Redesigning a Three-Helix Contact Surface: A Minibinder and a Ribonuclease Regulator Homolog

The target is the Regulator of ribonuclease activity homolog, from Bacteria.

Target sequence: MENKEISVVEMSERFSKIATATVFDTMEHVGISNTVLDLNIRPIRDDMQIAGAAFTIKGERDCRTGAEAHSKAMEGRDLWGEVYPGCIIIVDPGMAREGGFGFFGEMTSWNFKQRGARGIVIDGGIRDRAGLLKIPDWHVFVRYTTPIESHPRWRINEIQCPVVLTGQLIKQVRINPGDFVVGDADAVMVVPKEASYEILIKAEEMWEREEGSRNGFLSGMSFEEVYKKWGRA

Starting minibinder sequence: SDDDLDERIRSLLARFRAASPKGARSMRYFLKQYLRAVRKGASKSEAYFDLSLFLYYADKAGLDVDAVAADARALAR

The predicted pose of the binder on its target:
Amino acid sequence: MENKEISVVEMSERFSKIATATVFDTMEHVGISNTVLDLNIRPIRDDMQIAGAAFTIKGERDCRTGAEAHSKAMEGRDLWGEVYPGCIIIVDPGMAREGGFGFFGEMTSWNFKQRGARGIVIDGGIRDRAGLLKIPDWHVFVRYTTPIESHPRWRINEIQCPVVLTGQLIKQVRINPGDFVVGDADAVMVVPKEASYEILIKAEEMWEREEGSRNGFLSGMSFEEVYKKWGRA
Amino acid sequence: SDDDLDERIRSLLARFRAASPKGARSMRYFLKQYLRAVRKGASKSEAYFDLSLFLYYADKAGLDVDAVAADARALAR
Repeated sequence: MENKEISVVEMSERFSKIATATVFDTMEHVGISNTVLDLNIRPIRDDMQIAGAAFTIKGERDCRTGAEAHSKAMEGRDLWGEVYPGCIIIVDPGMAREGGFGFFGEMTSWNFKQRGARGIVIDGGIRDRAGLLKIPDWHVFVRYTTPIESHPRWRINEIQCPVVLTGQLIKQVRINPGDFVVGDADAVMVVPKEASYEILIKAEEMWEREEGSRNGFLSGMSFEEVYKKWGRA
Repeated sequence: SDDDLDERIRSLLARFRAASPKGARSMRYFLKQYLRAVRKGASKSEAYFDLSLFLYYADKAGLDVDAVAADARALAR
């Protein structure tokens, strides 16, 4: 096992080349389970593929309005200035997951992207689907799209904190700041930060064999021939 | 213990007079994660992940990244 210092950006780029099914198999082999998010969290375009370190945002529905809505946990925080290259914006909307409104939109997505975020995963909604699709290399995974704005019915309560998104195999998947998140048309899943380098290296090895198999089929090889060369007999 | 790590972090940041109110909590978070990782005997790659994010925030706070990196590595020992 290679033991190197690699940047968050490099890890993000390398993970983004690997299918979630391959990452899932790799994680199961090392005994890490239950990290797949609810399958209803979908890319807004089927070819979106994303990987990055979690930059977490937690919010809640708020009966208070205007200046009276204040979160002590946001004192001294700078949402935009704290975004870092190679991250994925992870939004836990709390009890507002099915509230029918969007938590961000096109303008905020441009700002996140300009600060180095690679995309956004929301356990809920987002605004401006058509505009979002015009942002180059911006990947969006959500439950729904909507024209309805979150303000004043929801507010950000805390950032860079542990969050909980809906899971598929378990109801609640914890995501800590810096955990890795990978996503494609199959699903979004979490790779615990502590395991992310090991999983990357092992998933790349598995992916290389799968690419060999794919190229074999494309060149006309039979299943038996491909399996013999890259799979187990 | 976490109390020991908090004291180490306070000591390091005091030497650099890191007074920025914004981003400081993320900077402290990843420094603490780095110190935890080293204490647990984490791989070089795992520990570096946390260190690199700490240094990103330290740079944004205007700290001398090379000096802070040296001190963080020394503090982890």

The structures and the binding outcomes described here were all computed, not measured, so every statement about binding is a prediction drawn from a model.

The first design carried two replacements, L53M and Y56Q, both in the binder's third helix. According to the prediction, it bound the target far worse than the starting design. M53 kept the contacts of L53, lying against the target's V8 and Y84. At position 56 more changed: the tyrosine had hydrogen-bonded to the backbone of the target's V83 and packed against Y84 and P85, whereas Q56 made only slight contact there. A likely reason is that a polar, non-aromatic side chain was a poor substitute on this largely nonpolar patch, though the two replacements were not separated. The starting design remained the working design.

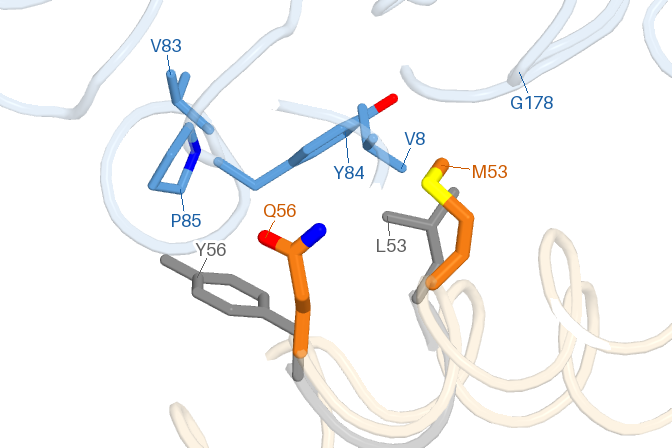
Close-up of Y56Q and L53M, with the old side chains in gray, the new ones in orange and the target's V8, V83, Y84, P85 and G178 in blue. Here and below, any dashes link polar atoms that lie close in one sampled model; some don't hold up in repeat predictions, and the text doesn't count them.

The next design combined S26N, in the binder's second helix, with S52E, in the third. Next to the working design, it was predicted to bind the target better. S26 had hydrogen-bonded to the target's R77 and E82; N26 kept only the bond to E82. S52 had hardly met the target, while E52 lay against S7 and V8 and hydrogen-bonded to the backbone of V8. The longer, polar side chain at 52 probably helped by reaching a backbone group that serine did not. Both replacements were carried forward.

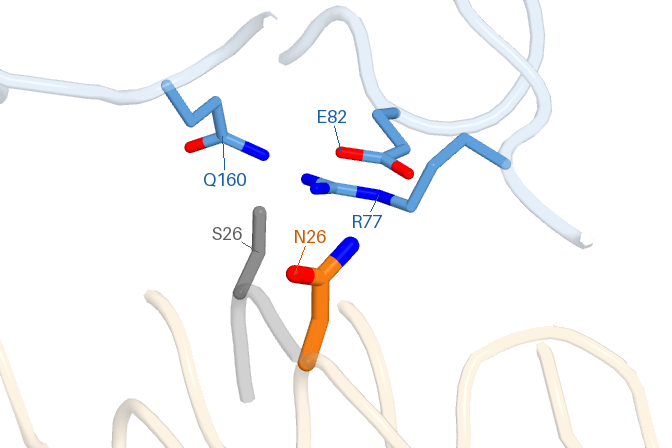
Close-up of S26N beside the target's R77, E82 and Q160.

F30Y, F49L and K60A followed, the first in the second helix and the others in the third. In this variant, the modelled interaction with the target was weakened. F30 had packed against the target's Q160, and Y30 hydrogen-bonded to it instead. F49 had touched V8, Y84, G178 and K193; L49 kept only K193. K60 had hydrogen-bonded to the backbone of G81, and A60 made no lasting contact. Alanine has no polar group with which to replace that bond, which may be part of the reason, but the three effects cannot be divided. None of the replacements was kept.

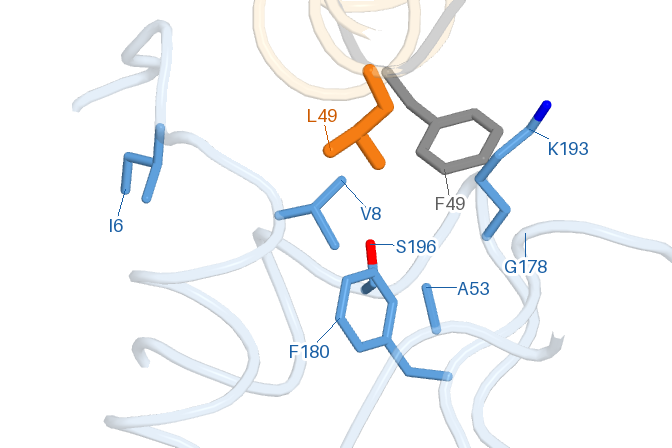
Close-up of F49L, with the target's I6, V8, A53, G178, F180, K193 and S196.

The following design brought together R25D and N26R in the second helix and Y57G in the third. With these replacements applied, binding to the target was presumably much reduced. D25 lost the hydrogen bond that R25 had made to the backbone of E75, along with its packing on R77. R26 formed a salt bridge with the target's E82 but also sat near the like-charged R77. Y57 had packed on E82 and hydrogen-bonded to its backbone and to Q160; G57 did none of this. Since glycine has no side chain, the emptied position 57 is a plausible cause, although not an isolated one. The working design was unchanged.

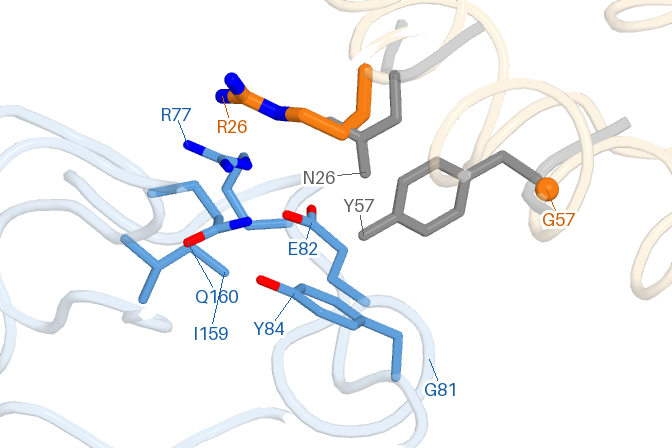
Close-up of N26R and Y57G, with the target's R77, G81, E82, Y84, I159 and Q160.

Three replacements in the third helix came next: E46T, F49A and Y56F. According to the prediction, this design bound the target better than the working design. T46 still packed on the target's E194, A49 gave up nearly all the contacts of F49, and F56 stayed against Y84 and P85 without the hydrogen bond to V83's backbone. Elsewhere, Y29 and F30 now packed on P177, and Y29 hydrogen-bonded to its backbone. One plausible contribution is that E46T removed a negative charge from beside the negatively charged E194. The result also shows that, in this combination, neither the bulk of F49 nor the hydroxyl of Y56 was needed. All three were carried forward.

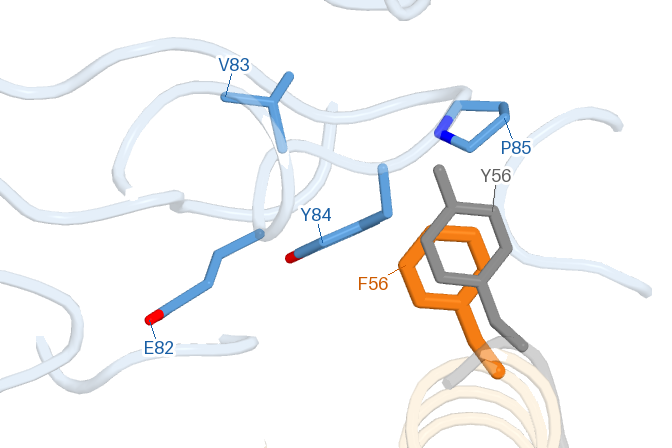
Close-up of Y56F against the target's E82, V83, Y84 and P85.

D50T and E52D were then tried together, both in the third helix. Next to the working design, this variant was predicted to bind the target far worse. D50 had formed a salt bridge with the target's K193, and E52 had packed on S7 and V8 while hydrogen-bonding to V8's backbone. The model gave no dependable placement for the new complex, so the fate of these contacts is unknown. Threonine is uncharged and could not restore the pairing with K193, which may have contributed. Neither replacement was retained.

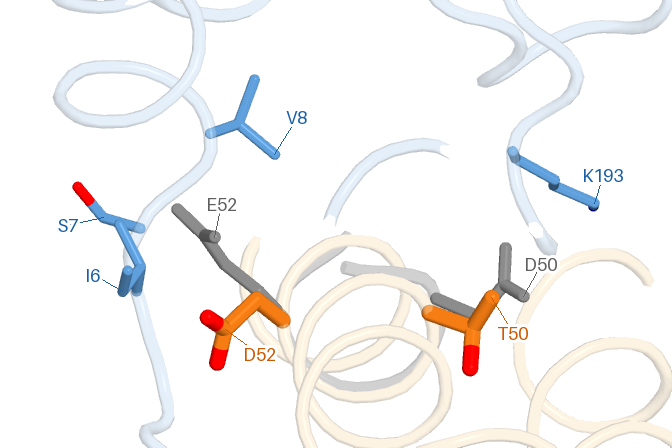
E52D and D50T, laid onto the earlier design's pose, near the target's I6, S7, V8 and K193.

The next design had K22S, in a loop before the second helix, with D50N and Y57F in the third helix. In this variant, the computed interaction with the target was severely weakened. S22 gained a hydrogen bond to the target's E82, where K22 had made no lasting contact. N50 only grazed K193 and had no salt bridge. F57 packed on E82 and Y84 but lost the hydrogen bonds of Y57 to E82's backbone and to Q160. The likeliest explanation is the loss of charged and polar partners at 50 and 57, which the new bond at 22 did not offset. The working design stood.

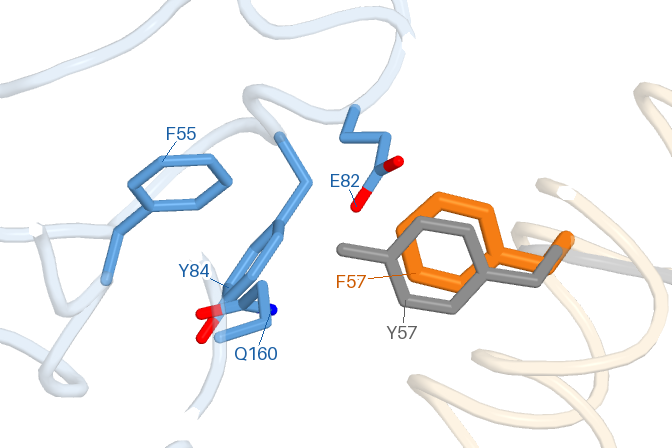
Close-up of Y57F, with the target's F55, E82, Y84 and Q160.

P21E, in the same loop, was paired with S45G, in the third helix. With both applied, binding to the target was presumably enhanced. Neither P21 nor E21 touched the target steadily. S45 had hydrogen-bonded through its side chain to the backbone of the target's K4 and packed on Y197; G45 instead formed a backbone-to-backbone hydrogen bond with K4. Nearby, K44 now packed on K4, F56 reached V83, and R25 packed on E158, while D50 lost its packing on K193. These gains may account for the improvement, but the contacts do not say which replacement was responsible. Both were carried forward.

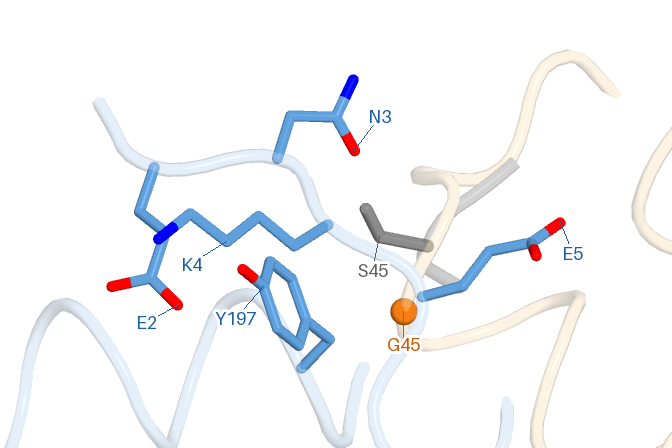
Close-up of S45G beside the target's E2, N3, K4, E5 and Y197.

Q33D, in the second helix, and L53I, in the third, made up the next design. According to the prediction, it bound the target about as well as the working design. Q33 had packed on the target's K193, and D33 added a salt bridge to it. I53 kept L53's packing on V8 and Y84. The extra charge pair may have added little because D50 already paired with the same lysine. The working design was left as it was.

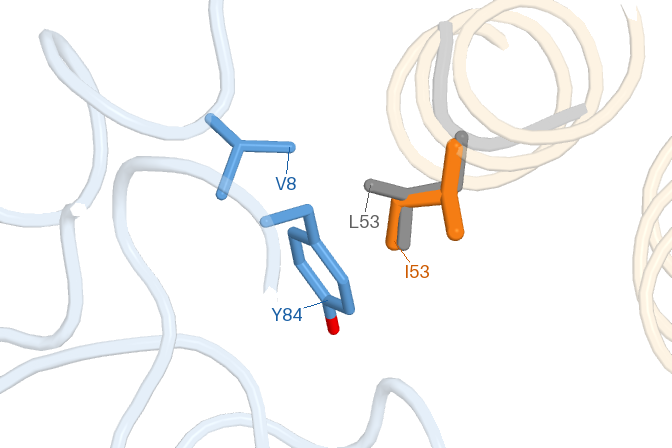
Close-up of L53I against the target's V8 and Y84.

L53F was next combined with R73Q, in the fourth helix. Next to the working design, this variant was predicted to bind the target far worse. L53 had packed on the target's V8 and Y84, and R73 had formed a salt bridge with E5. No reliable arrangement of the new complex emerged, so the new contacts cannot be read. Glutamine has no charge with which to replace the salt bridge, a possible reason, but the larger side chain at 53 may equally have mattered. Neither replacement was kept.

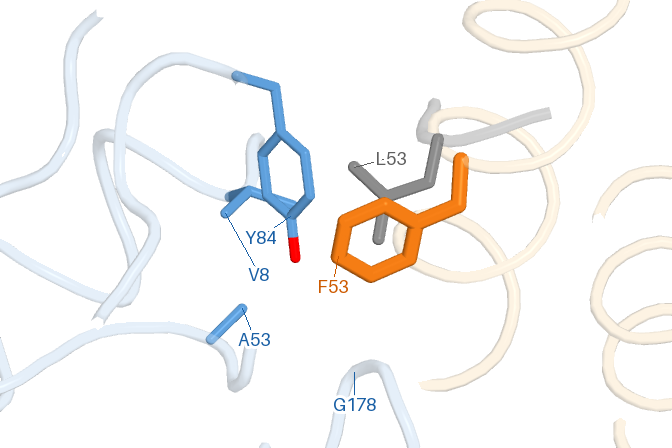
Close-up of L53F, with the target's V8, A53, Y84 and G178.

A design with A42L, in the loop before the third helix, and L53I followed. In this variant, the modelled interaction with the target was preserved, with no clear gain or loss. A42 had made no lasting contact, whereas L42 packed on the target's E194. I53 again held to V8 and Y84. A nonpolar side chain against a charged glutamate probably offers little, which would fit the flat result. The working design did not change.

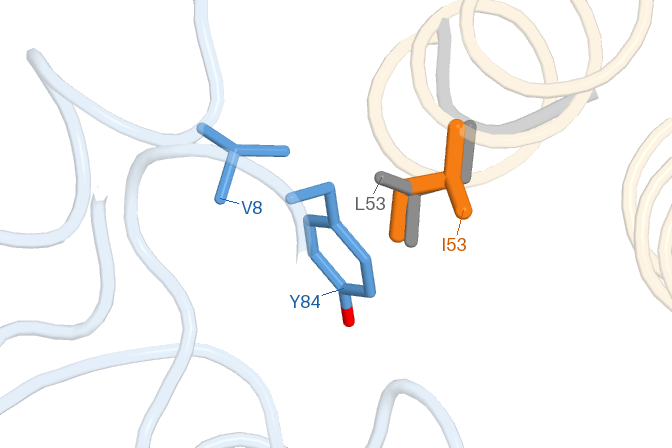
L53I in the design that also carried A42L, shown with the target's V8 and Y84.

A42L then appeared with A47Q, in the third helix. With this pair applied, binding to the target was presumably reduced. L42 packed on E194 as before, and position 47 made no steady contact with either side chain. S43 even gained packing on the target's Y197, and D50 on K193. The contacts therefore do not explain the decline. Because A42L had been neutral in other company, A47Q draws some suspicion, but no more than that. The working design was retained.

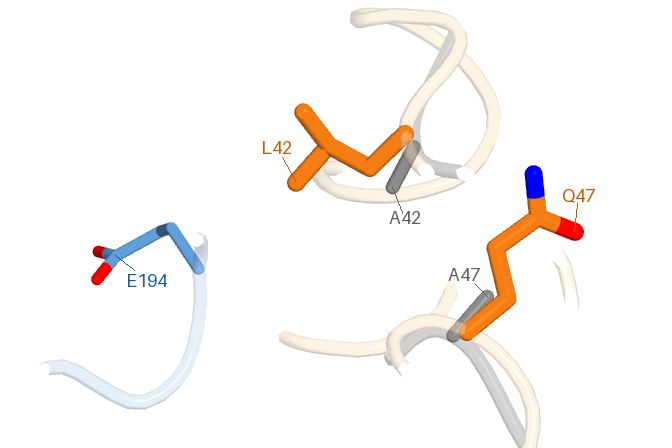
Close-up of A42L and A47Q near the target's E194.

Y48H and K60Y, both in the third helix, formed the next design. According to the prediction, it bound the target far worse than the working design. Y48 had packed on the target's E5 and I6, while K60 had only grazed G81. The model could not settle on a pose for the new pair. Histidine is smaller and more polar than tyrosine, so it may have covered I6 less well, but K60Y could also have contributed. Neither was carried forward.

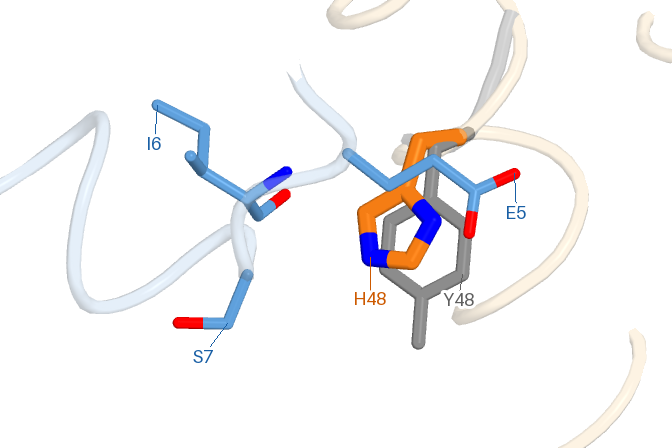
Y48H, laid onto the earlier design's pose, near the target's E5, I6 and S7.

N26M, in the second helix, was joined with K60Q, in the third. Next to the working design, this variant was predicted to bind the target equally well. M26 lost the hydrogen bond to the target's E82 but kept its packing on Q160 and added P177. Q60 hydrogen-bonded to the backbone of G81, and R25 lost its packing on E158. Polar and nonpolar contacts seem to have been exchanged at little net cost. The working design stayed in place.

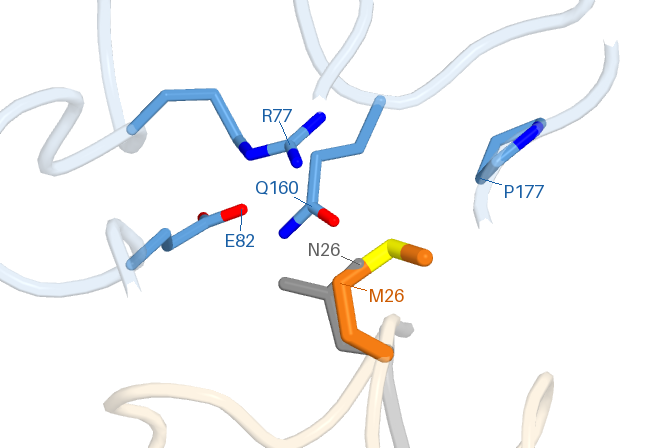
Close-up of N26M, with the target's R77, E82, Q160 and P177.

Y29F, in the second helix, came with E52K and F56S in the third. In this variant, the predicted interaction with the target was greatly weakened. The binder shifted on the target. F29 lost the packing on P177 and the hydrogen bond to its backbone; K52 left S7 and V8 for I6 and M11; and S56 kept only Y84 of the three residues F56 had covered. The small, polar serine probably left the nonpolar patch poorly filled, though all three positions lost something. None of the replacements was kept.

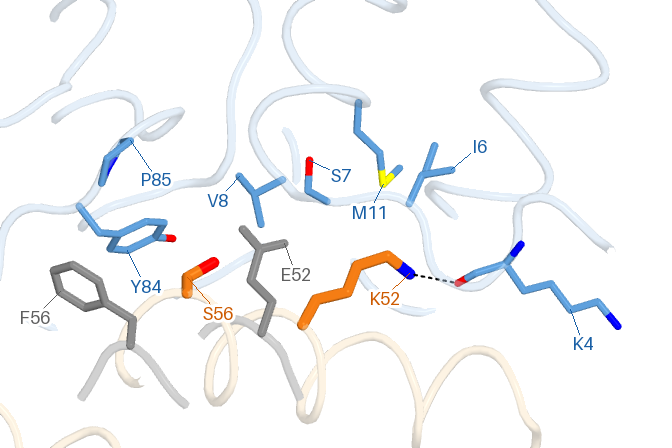
Close-up of E52K and F56S, with the target's K4, I6, S7, V8, M11, Y84 and P85.

The next design contained Q33L, in the second helix, with K44R and D50S in the third. With these applied, binding to the target was presumably much reduced. Q33 had packed on the target's K193, D50 had formed a salt bridge with it, and K44 had packed on N3 and K4 while its backbone hydrogen-bonded to N3. The new pose was too uncertain to interpret. Serine cannot supply the negative charge that faced K193, a likely but unisolated factor. The working design was unaffected.

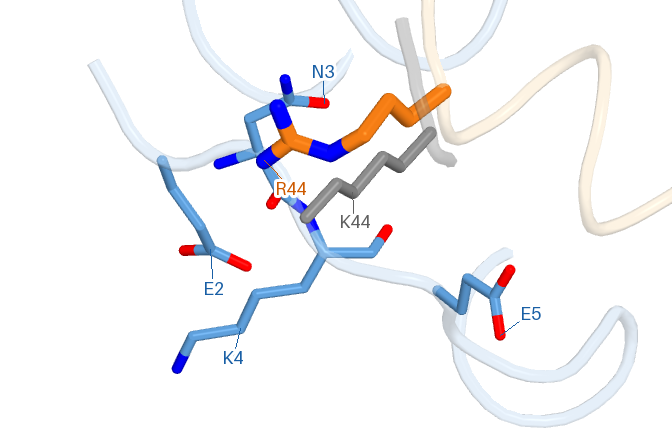
K44R, laid onto the earlier design's pose, beside the target's E2, N3, K4 and E5.

F56D and K60L were then introduced in the third helix. According to the prediction, this design bound the target far worse than the working design. F56 had packed on the target's V83, Y84 and P85, and K60 had touched G81 only lightly. Again the model offered no credible placement. A charged aspartate is ill suited to a patch that an aromatic ring had covered, which probably counted against it, though K60L was present as well. Neither replacement was adopted.

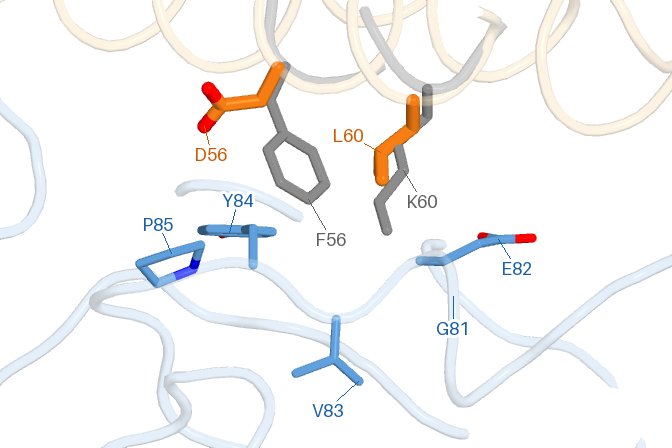
F56D and K60L, laid onto the earlier design's pose, with the target's G81, E82, V83, Y84 and P85.

K22S returned, this time with G45A in the third helix. Next to the working design, the variant was predicted to bind the target worse. S22 hydrogen-bonded to E82 and to the backbone of D78, and A45 kept the backbone pairing with K4 while packing on Y197. However, R25 lost its packing on E158, N26 its packing on Q160, and T46 its hydrogen bond to Y197's backbone. These losses may have outweighed the local gains. The working design was left unchanged.

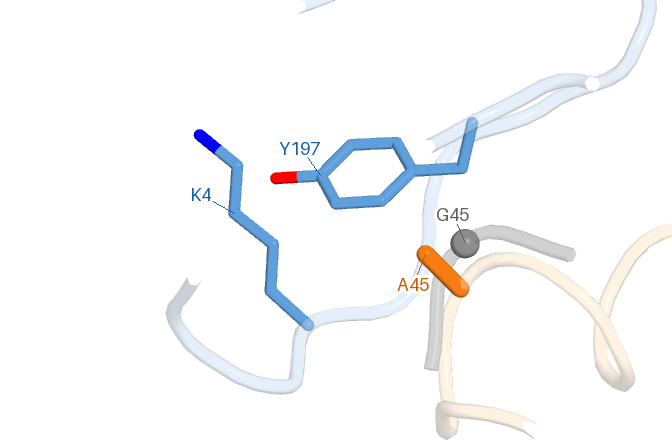
Close-up of G45A beside the target's K4 and Y197.

The best design overall was therefore the one that introduced P21E and S45G, on top of S26N, S52E, E46T, F49A and Y56F. It was predicted to bind far better than the starting design.

Final minibinder sequence: SDDDLDERIRSLLARFRAASEKGARNMRYFLKQYLRAVRKGASKGTAYADLELFLFYADKAGLDVDAVAADARALAR

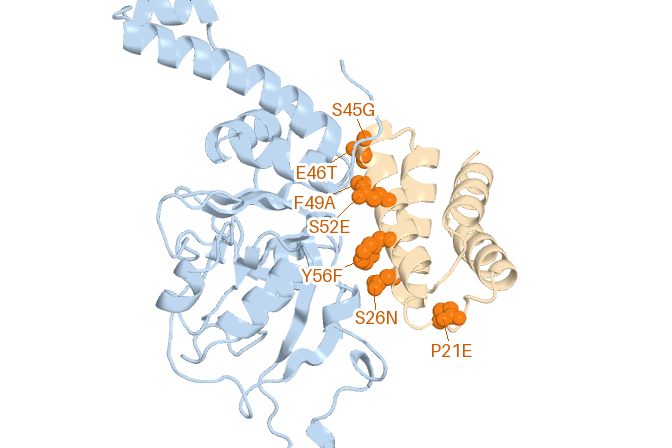
The whole final complex, with the target in pale blue, the binder in pale orange and the side chains that differ from the start as orange spheres.

The predictions favor a binder whose third helix carries most of the interface. Position 56 wants an aromatic side chain over the target's V83, Y84 and P85: phenylalanine was accepted, while glutamine, serine and aspartate all appeared in much weaker designs. Position 53 suits leucine or isoleucine against V8 and Y84. Position 57 is best left as tyrosine, which combines packing with hydrogen bonds, and position 48 as tyrosine over E5 and I6. Aspartate at 50 should face K193, since every uncharged substitute came in a far weaker design. Glutamate at 52 suits V8's backbone better than aspartate or lysine appeared to, and glycine at 45 is favored beside K4. In the second helix, tyrosine at 29 serves P177, while position 26 tolerates asparagine or methionine. Arginine at 73 offers a charge partner for E5. What to avoid is polar or charged side chains at 56, loss of the negative charge at 50, and added bulk without a clear partner. Most of these replacements were tested in company, so the lessons for single positions remain provisional.